# Mutating a helical minibinder against an actinomycete flavoprotein domain

The target was a flavoprotein domain-containing protein from Actinomycetes, and the sequence used may represent just one domain. Its site was a largely helical surface with exposed aromatic side chains, bordered by loops.

Target sequence: MTESDPSTYSIEGLADRRIVVMATGALGASFLHSWLGWLSSTSPSTDVRVVLTPSALQFVGLGTIRGFGYEPLIDNWSDNEQRPVHVELGQWADGYLVHPATMHFVSRLSAGLCDSPAMLAIQGSLAPVVVAASAPPGFTRTPVWQQHCTALALRTNVQLLPPMKGFSVSDPALEGLPPVLFPAAAQALSGALVSGVTTKAESA

Starting binder, 75 residues: SELERLMSEFRESFERALEFAEERGVSESMIEEIELEVKVFKDFLLDHLDLDEEERERVEEVFDRMERRLEEARR

Predicted structure:
Amino acid sequence: MTESDPSTYSIEGLADRRIVVMATGALGASFLHSWLGWLSSTSPSTDVRVVLTPSALQFVGLGTIRGFGYEPLIDNWSDNEQRPVHVELGQWADGYLVHPATMHFVSRLSAGLCDSPAMLAIQGSLAPVVVAASAPPGFTRTPVWQQHCTALALRTNVQLLPPMKGFSVSDPALEGLPPVLFPAAAQALSGALVSGVTTKAESA
Amino acid sequence: SELERLMSEFRESFERALEFAEERGVSESMIEEIELEVKVFKDFLLDHLDLDEEERERVEEVFDRMERRLEEARR
Repeated sequence: MTESDPSTYSIEGLADRRIVVMATGALGASFLHSWLGWLSSTSPSTDVRVVLTPSALQFVGLGTIRGFGYEPLIDNWSDNEQRPVHVELGQWADGYLVHPATMHFVSRLSAGLCDSPAMLAIQGSLAPVVVAASAPPGFTRTPVWQQHCTALALRTNVQLLPPMKGFSVSDPALEGLPPVLFPAAAQALSGALVSGVTTKAESA
Repeated sequence: SELERLMSEFRESFERALEFAEERGVSESMIEEIELEVKVFKDFLLDHLDLDEEERERVEEVFDRMERRLEEARR
């Protein structure tokens, strides 16, 4: 069974759940709408809201996303004057899936920043958050990466999924660090929703 | 069909990603990331949807074309 086989991923924990799917500005965001198609096909009862950072707009076609029936929230305060969007997301979401997550997003999350509606919603949430990191070559060998991992490990509702090593690369110095596969990140969220619901109910 | 919808959606993703890469000057890491997406989504279609032989051949043909375009972009 290979790492590239999405049929090996179980997302049963997403059924009947309300999931925020968020993309940030990395090349992998170009594939958001195809993975939303996969999600709707594989788990049709999952209720999805799409959030895009302004930088994700370099990669994501808004017309295409809207054509598939989503009205994405653009994650900045100036585009969300119909306040309070951050409260609405926080009350609505059972879980958050951030794919891809840039190092900019990861650093904001790890530092506790609340500088956008989605960031404020996520930082104030006890719901599971899965973060599929994407990074430039070599970044995961740096102390900055280690600091982020350490900080986020204290957040019991947050799973930071490290970026993958690239496929076949003849020059490792040029190897990009793509996020884990979207189905793998979805499976991680599915598992957290099953475990988190049981744990959260007992601790309340 | 569901297969045709999913392949059409993925082709749009592929074209957008490749267009971005070409506008910025194609790099090996961009091509490898797109190639990963192509391989993963192909495997999803072949294994998740219980395709018959004709449908499997169609998926193979469509995705082989994308891989050839990526090889051309590597030059």

All structures and binding verdicts here came from computation, with no experimental measurement behind them. Each design was made from the best one so far, called the template, and compared with it.

## The Leu27 and Phe31 patch and neighboring loops

The first design combined F14W and M30F. On binder helix 1, Phe14 had grazed target Phe31, while Met30 on helix 2 had rested on target Leu27. The pair ranked far lower. No reliable pose emerged, so crowding by the larger rings was only a possible explanation.

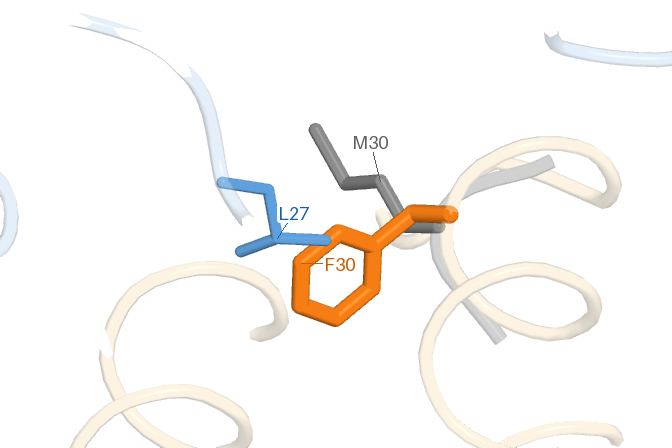
M30F is overlaid on the earlier pose beside target Leu27, with the old side chain gray, the new one orange and target residues blue. Throughout, dashed lines are the polar contacts of just the one model drawn; only those that persist from model to model count as bonds in the text.

F10H, F14E and E32T came next. Binder Phe10 had packed on target Phe31 and Ser34, Phe14 had brushed Phe31, and Glu32 had met target Val169. This design scored far below the template. Its placement was also uncertain, though making two phenylalanines polar may have undermined hydrophobic packing.

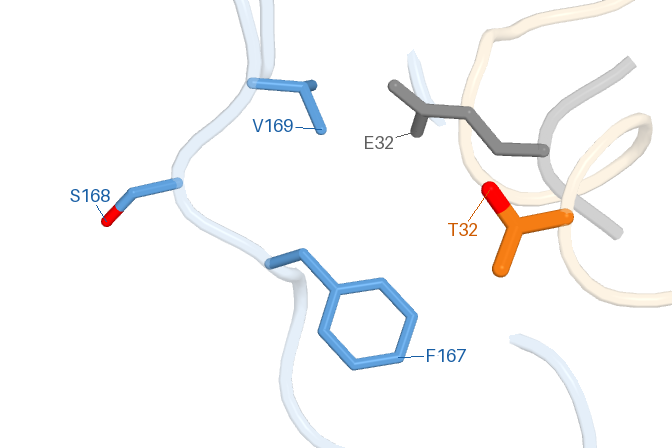
E32T is shown with target Phe167, Ser168 and Val169.

S29G removed a helix 2 side chain that lay against target Glu175. The score was essentially unchanged. Glycine kept only a faint contact, suggesting that the serine contributed little.

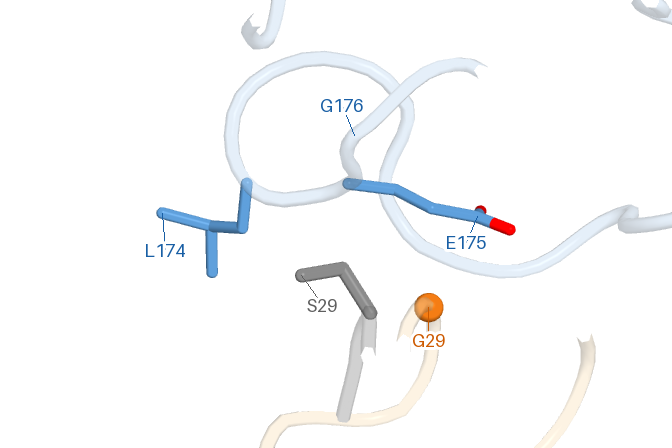
S29G is shown with target Leu174, Glu175 and Gly176.

V40A shortened a helix 2 residue that touched target Ser4, Pro6, Trp35 and Leu181. It was predicted to improve binding greatly and became the template. Alanine retained Trp35 and Leu181 while giving up the other two. A smaller side chain probably let the helix settle more comfortably, and alanine also suits helices better than the branched valine.

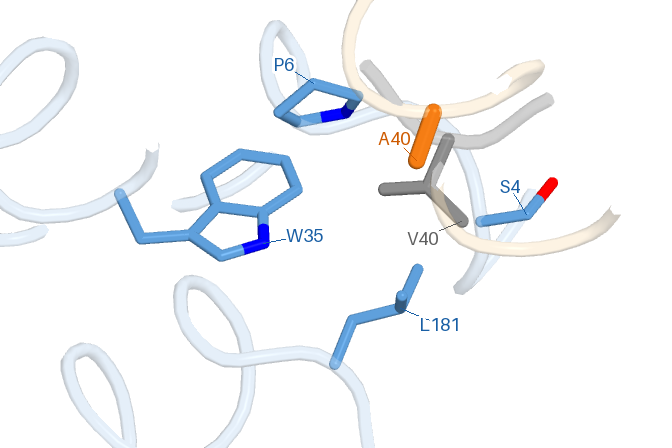
V40A is shown with target Ser4, Pro6, Trp35 and Leu181.

## Helix 1 and the interface rim

L6F, A17I and R24F were introduced together. Binder Leu6 had covered target Gly37, Ala17 had sat on target Phe31, and Arg24 had hydrogen-bonded to target Gln58. The result was far inferior by the score. Phe6 still met Gly37, but Ile17 traded Phe31 for target Leu27, Ser30 and Phe59, and Phe24 found no stable partner. Binder Glu12 also lost its bond to target Thr64. Added bulk may have disturbed the fit, although no single mutation could be blamed.

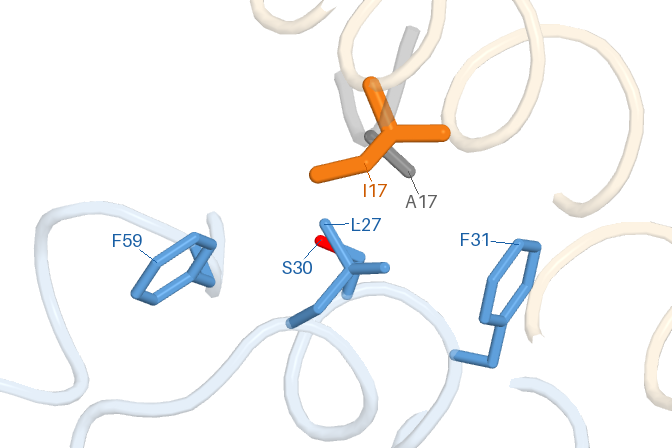
A17I is shown with target Leu27, Ser30, Phe31 and Phe59.

R24K and E33Y changed the binder arginine bonded to target Gln58 and a glutamate that packed on target Leu27 and Pro178 while bonding to the Gly28 backbone. The design ranked level with the template. Both hydrogen bonds disappeared, but Tyr33 spread across target Leu27, Gly28, Pro178 and Pro179, perhaps compensating through ring packing.

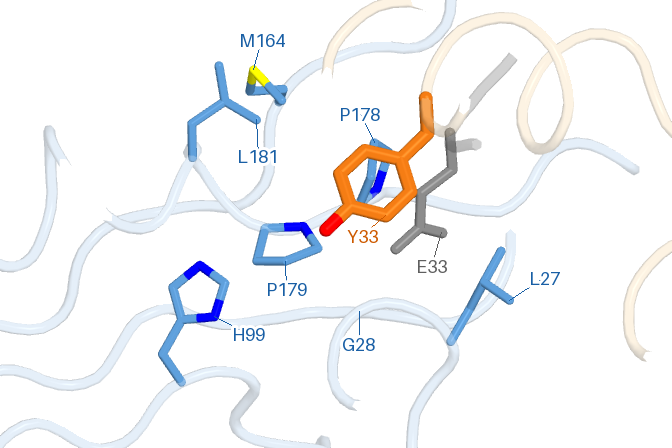
E33Y is shown with target Leu27, Gly28, Pro178 and Pro179.

E2A trimmed a residue at the start of helix 1 that only skimmed target Ser41 in this template. Predicted binding hardly moved. Alanine made no lasting contact, consistent with a peripheral position.

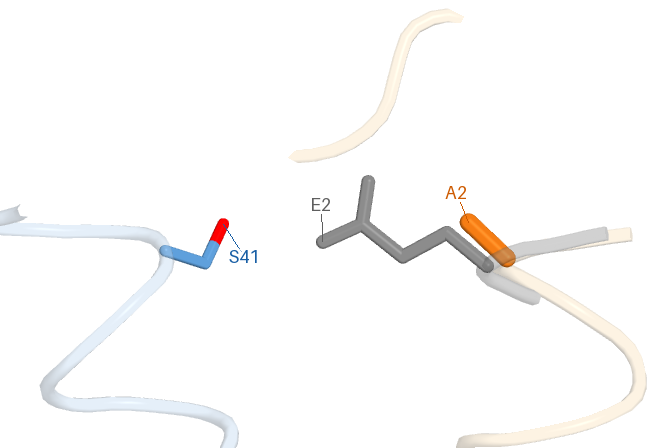
E2A is shown with target Ser41.

F14L and F20L replaced two binder rings, the first just reaching target Phe31 and the second lying on target Leu27 and Phe59. This was a poorer predicted binder. Leu14 remained marginal, and Leu20 kept only Phe59. Binder Arg24 and Asp47 picked up target Phe59 and Ser7 respectively, while the Glu12 bond to target Thr64 vanished. Losing coverage of Leu27 was one plausible cost.

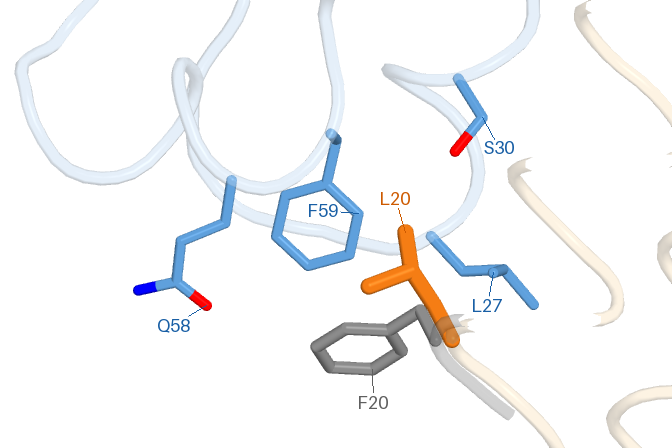
F20L is shown with target Leu27, Ser30, Gln58 and Phe59.

E12L tested the binder glutamate that both packed on and hydrogen-bonded to target Thr64. It scored about the same as the template. Leucine preserved the packing alone, so that bond appeared dispensable and was unlikely to explain the earlier declines.

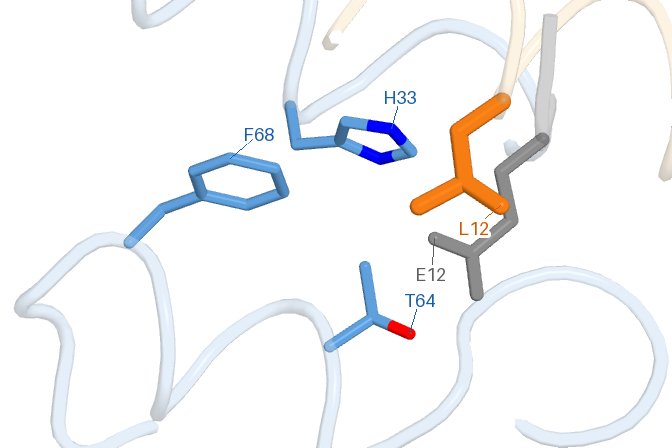
E12L is shown with target His33, Thr64 and Phe68.

## The aromatic surface at Phe31 and Trp35

E2K, E37L and A40K altered three binder positions. Glu2 had skimmed target Ser41, Glu37 had packed on target Phe31 and hydrogen-bonded to Trp35, and Ala40 had met Trp35 and Leu181. The combination was predicted to impair binding severely. The pose shifted, with Lys2 brushing target Ser41 and Thr42, Leu37 lying on Phe31 and Pro178, and Lys40 on Met164 and Leu181. Binder Phe10 and Phe41 both left target Ser34. The missing Trp35 bond and a long, charged residue in a hydrophobic spot were both likely liabilities.

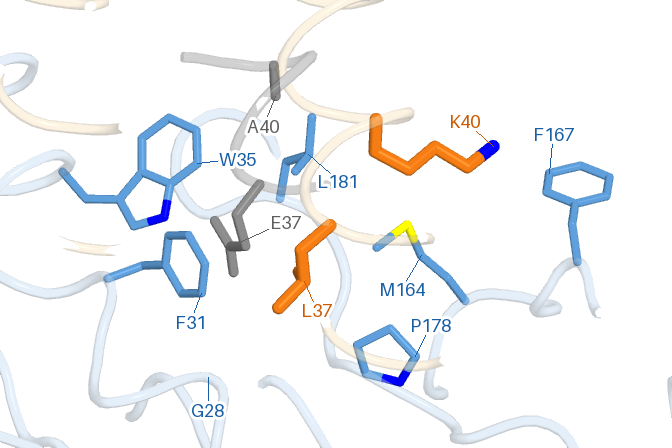
E37L and A40K are shown with target Phe31, Trp35, Met164, Pro178 and Leu181.

R24E, E28P and E37K followed. Binder Arg24 had bonded to target Gln58, Glu28 had no regular partner, and Glu37 had engaged target Phe31 and Trp35. The design ranked much lower. Neither Glu24 nor Pro28 held the target, Lys37 kept only Phe31, and binder Ala40 came away from Trp35. Lysine cannot accept the indole's hydrogen bond, though proline might also have perturbed helix 2.

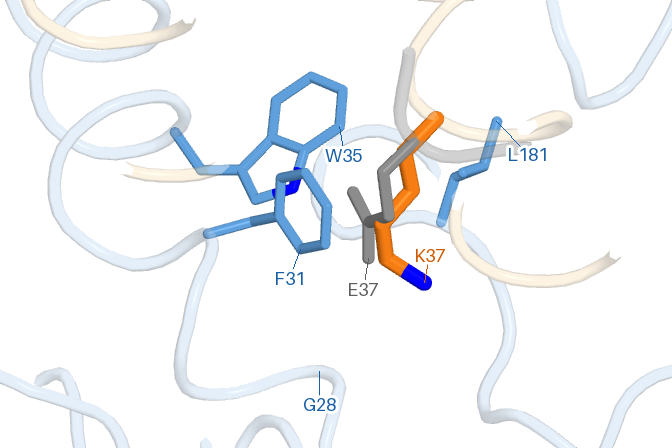
E37K is shown with target Gly28, Phe31, Trp35 and Leu181.

F10V and E37M replaced the binder ring on target Phe31 and Ser34 and the glutamate bonded to target Trp35. They scored well below the template. In a shifted pose, Val10 made only a backbone hydrogen bond to Ser34, and Met37 packed on target Gly28 and Phe31. Binder Ala17, Glu33 and Ala40 lost their links to target Phe31, Gly28 and Trp35 respectively. New peripheral contacts apparently could not replace these central ones.

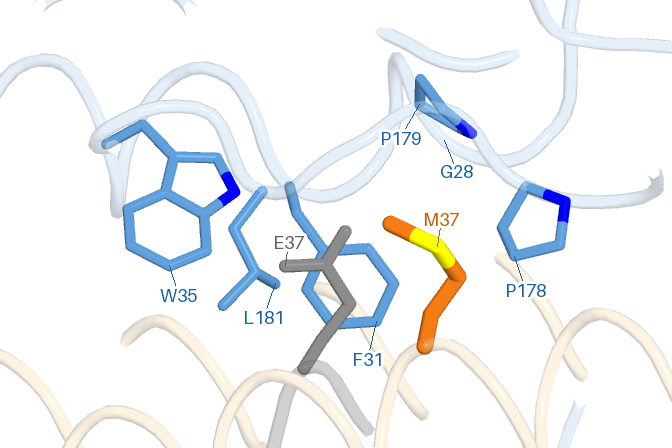
E37M is shown with target Gly28, Phe31, Trp35 and Pro178.

A17Y enlarged the small helix 1 residue facing target Phe31. It was inferior by the score. Tyrosine reached target Leu27, Ser30 and Phe31, but binder Phe10, Arg24 and Glu33 lost contacts with target Ser34, Gln58 and Leu27 respectively. Binder Ser29 engaged target Glu175, which also came close to the like-charged binder Glu28. The ring probably made room at its neighbors' expense.

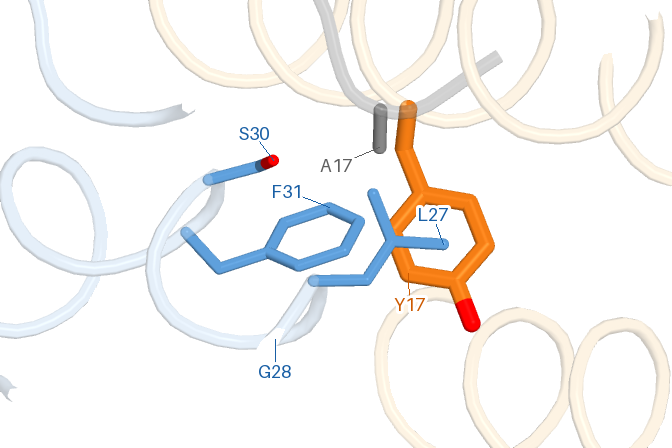
A17Y is shown with target Leu27, Gly28, Ser30 and Phe31.

E37R, on its own, reversed the charge of the binder residue touching target Phe31 and Trp35. A much poorer predicted binder resulted. Arginine stayed on Phe31, packed on target Pro179 and bonded to its backbone, but abandoned Trp35. Every replacement at position 37 had lost that hydrogen bond, suggesting that an acceptor for the indole NH mattered.

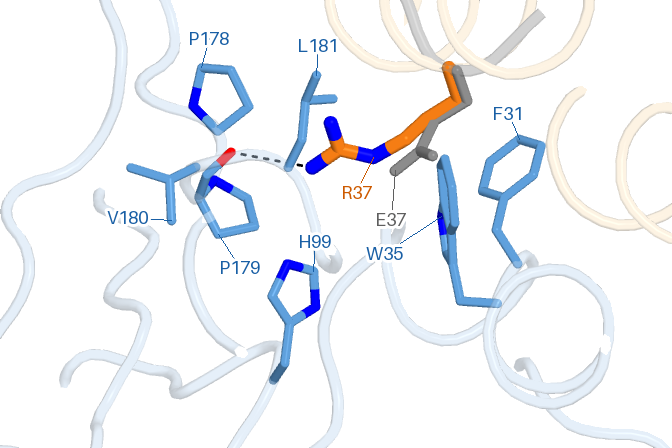
E37R is shown with target Phe31, Trp35 and Pro179.

F20Y was then paired with E37R, changing the binder ring on target Leu27 and Phe59 along with the Trp35 partner. This design ranked far lower too. Tyr20 kept both contacts, Arg37 again turned to target Pro179, and binder Ala40 lost Trp35. Since E37R alone caused a large drop, little could be inferred about the tyrosine.

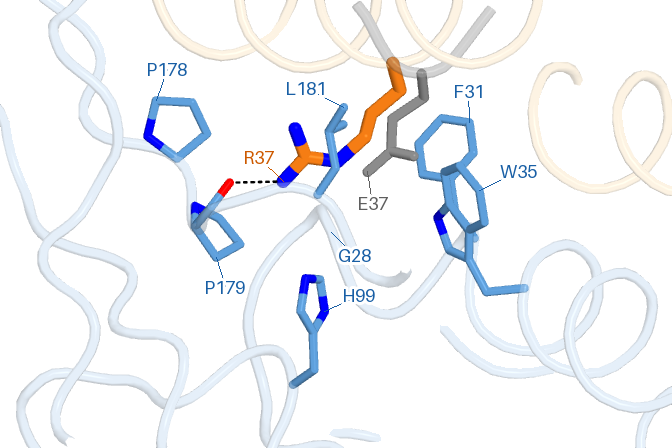
E37R is shown with target Phe31, Trp35, Pro178 and Pro179.

## The flanks at Phe59, Phe167 and His33

F20I and E32R changed binder Phe20, on target Leu27 and Phe59, and Glu32, which in this template hydrogen-bonded to target Ser168. The pair was superior by the score and was carried forward. Unlike the earlier leucine, Ile20 held both hydrophobic partners, and Arg32 lay against target Phe167. Binder Arg24, Glu28 and Ile34 gained packing on target Phe59, Leu174 and Phe31 respectively. A snugger fit or an arginine–aromatic interaction could have helped, but the mutations were not tested separately.

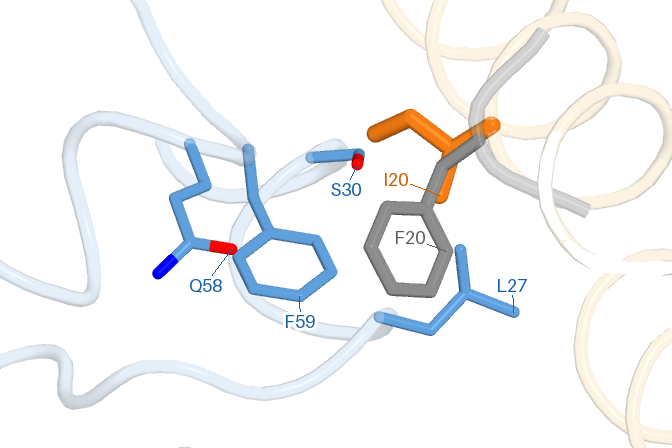
F20I is shown with target Leu27, Ser30, Gln58 and Phe59.

S13D altered a helix 1 serine that packed on target Phe31 and hydrogen-bonded to His33, Ser34 and the Ser30 backbone. Its rank was about unchanged, and it was not retained. Aspartate packed on Ser30, Phe31 and His33, kept the His33 and Ser34 bonds, and exchanged the Ser30 backbone bond for one to Ser34. Binder Glu9 lost its backbone bonds to target His33 and Ser34, so gains and losses may have balanced.

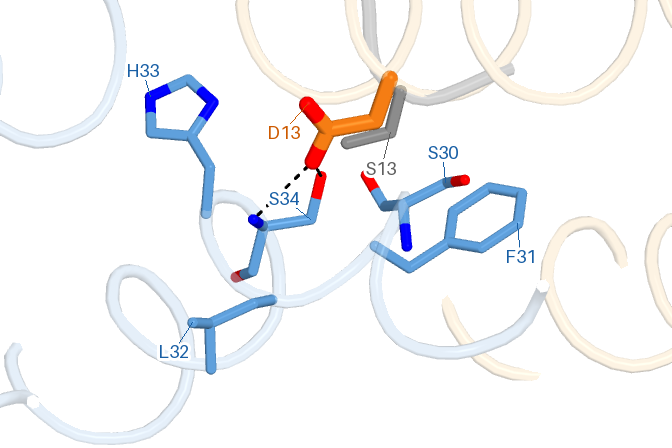
S13D is shown with target Ser30, Phe31, His33 and Ser34.

E9I, S13D and D47N were combined. Binder Glu9 had packed on target His33 and Phe68, with backbone bonds to His33 and Ser34. Ser13 had bonded to the same stretch, and Asp47 had sat near the like-charged target Asp5. The design scored above the template and replaced it. Ile9 kept the packing without the bonds, Asp13 repeated its earlier contacts, and Asn47 grazed target Ser7. Binder Asp43 also moved clear of Asp5, while Arg16 and Ser29 gained target Phe59 and Gly176 respectively. As S13D alone was neutral, the gain probably involved hydrophobic packing at position 9, reduced repulsion, or their interplay with Asp13.

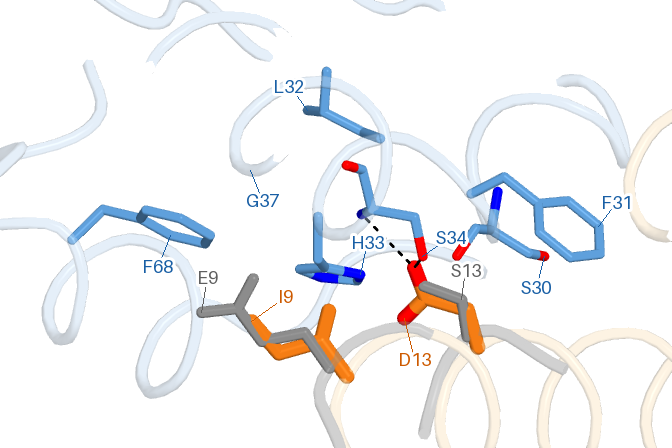
S13D and E9I are shown with target Ser30, Phe31, His33, Ser34 and Phe68.

## The whole interface

That design was the overall best, ranking far above the start with a confidently predicted interface. It carried E9I, S13D, F20I, E32R, V40A and D47N.

Final sequence: SELERLMSIFREDFERALEIAEERGVSESMIREIELEVKAFKDFLLNHLDLDEEERERVEEVFDRMERRLEEARR

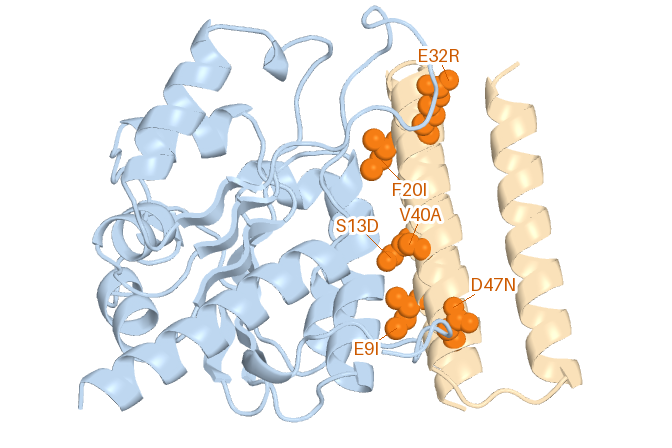
The final complex is shown with the target pale blue, the binder pale orange and side chains that differ from the start as orange spheres.

The predictions favored a close fit around target Phe31 and Trp35. Single mutations gave the clearest guidance: binder position 40 preferred alanine to valine, position 17 preferred alanine to tyrosine, and position 37 preferred glutamate, which could accept a hydrogen bond from Trp35, to arginine.

Combined mutations more tentatively supported keeping binder Phe10, Phe14 and Met30, with Ile20 spanning target Leu27 and Phe59, Arg32 on target Phe167, Ile9 on target His33 and Phe68, and a neutral residue at 47 near target Asp5. Position 13 accepted either serine or aspartate as a hydrogen-bonding partner, and positions 2, 12 and 29 tolerated the single changes tried. The modelled results argued against bulk at 17 or 40, loss of the acceptor at 37, and extra contacts gained by displacing the central ones.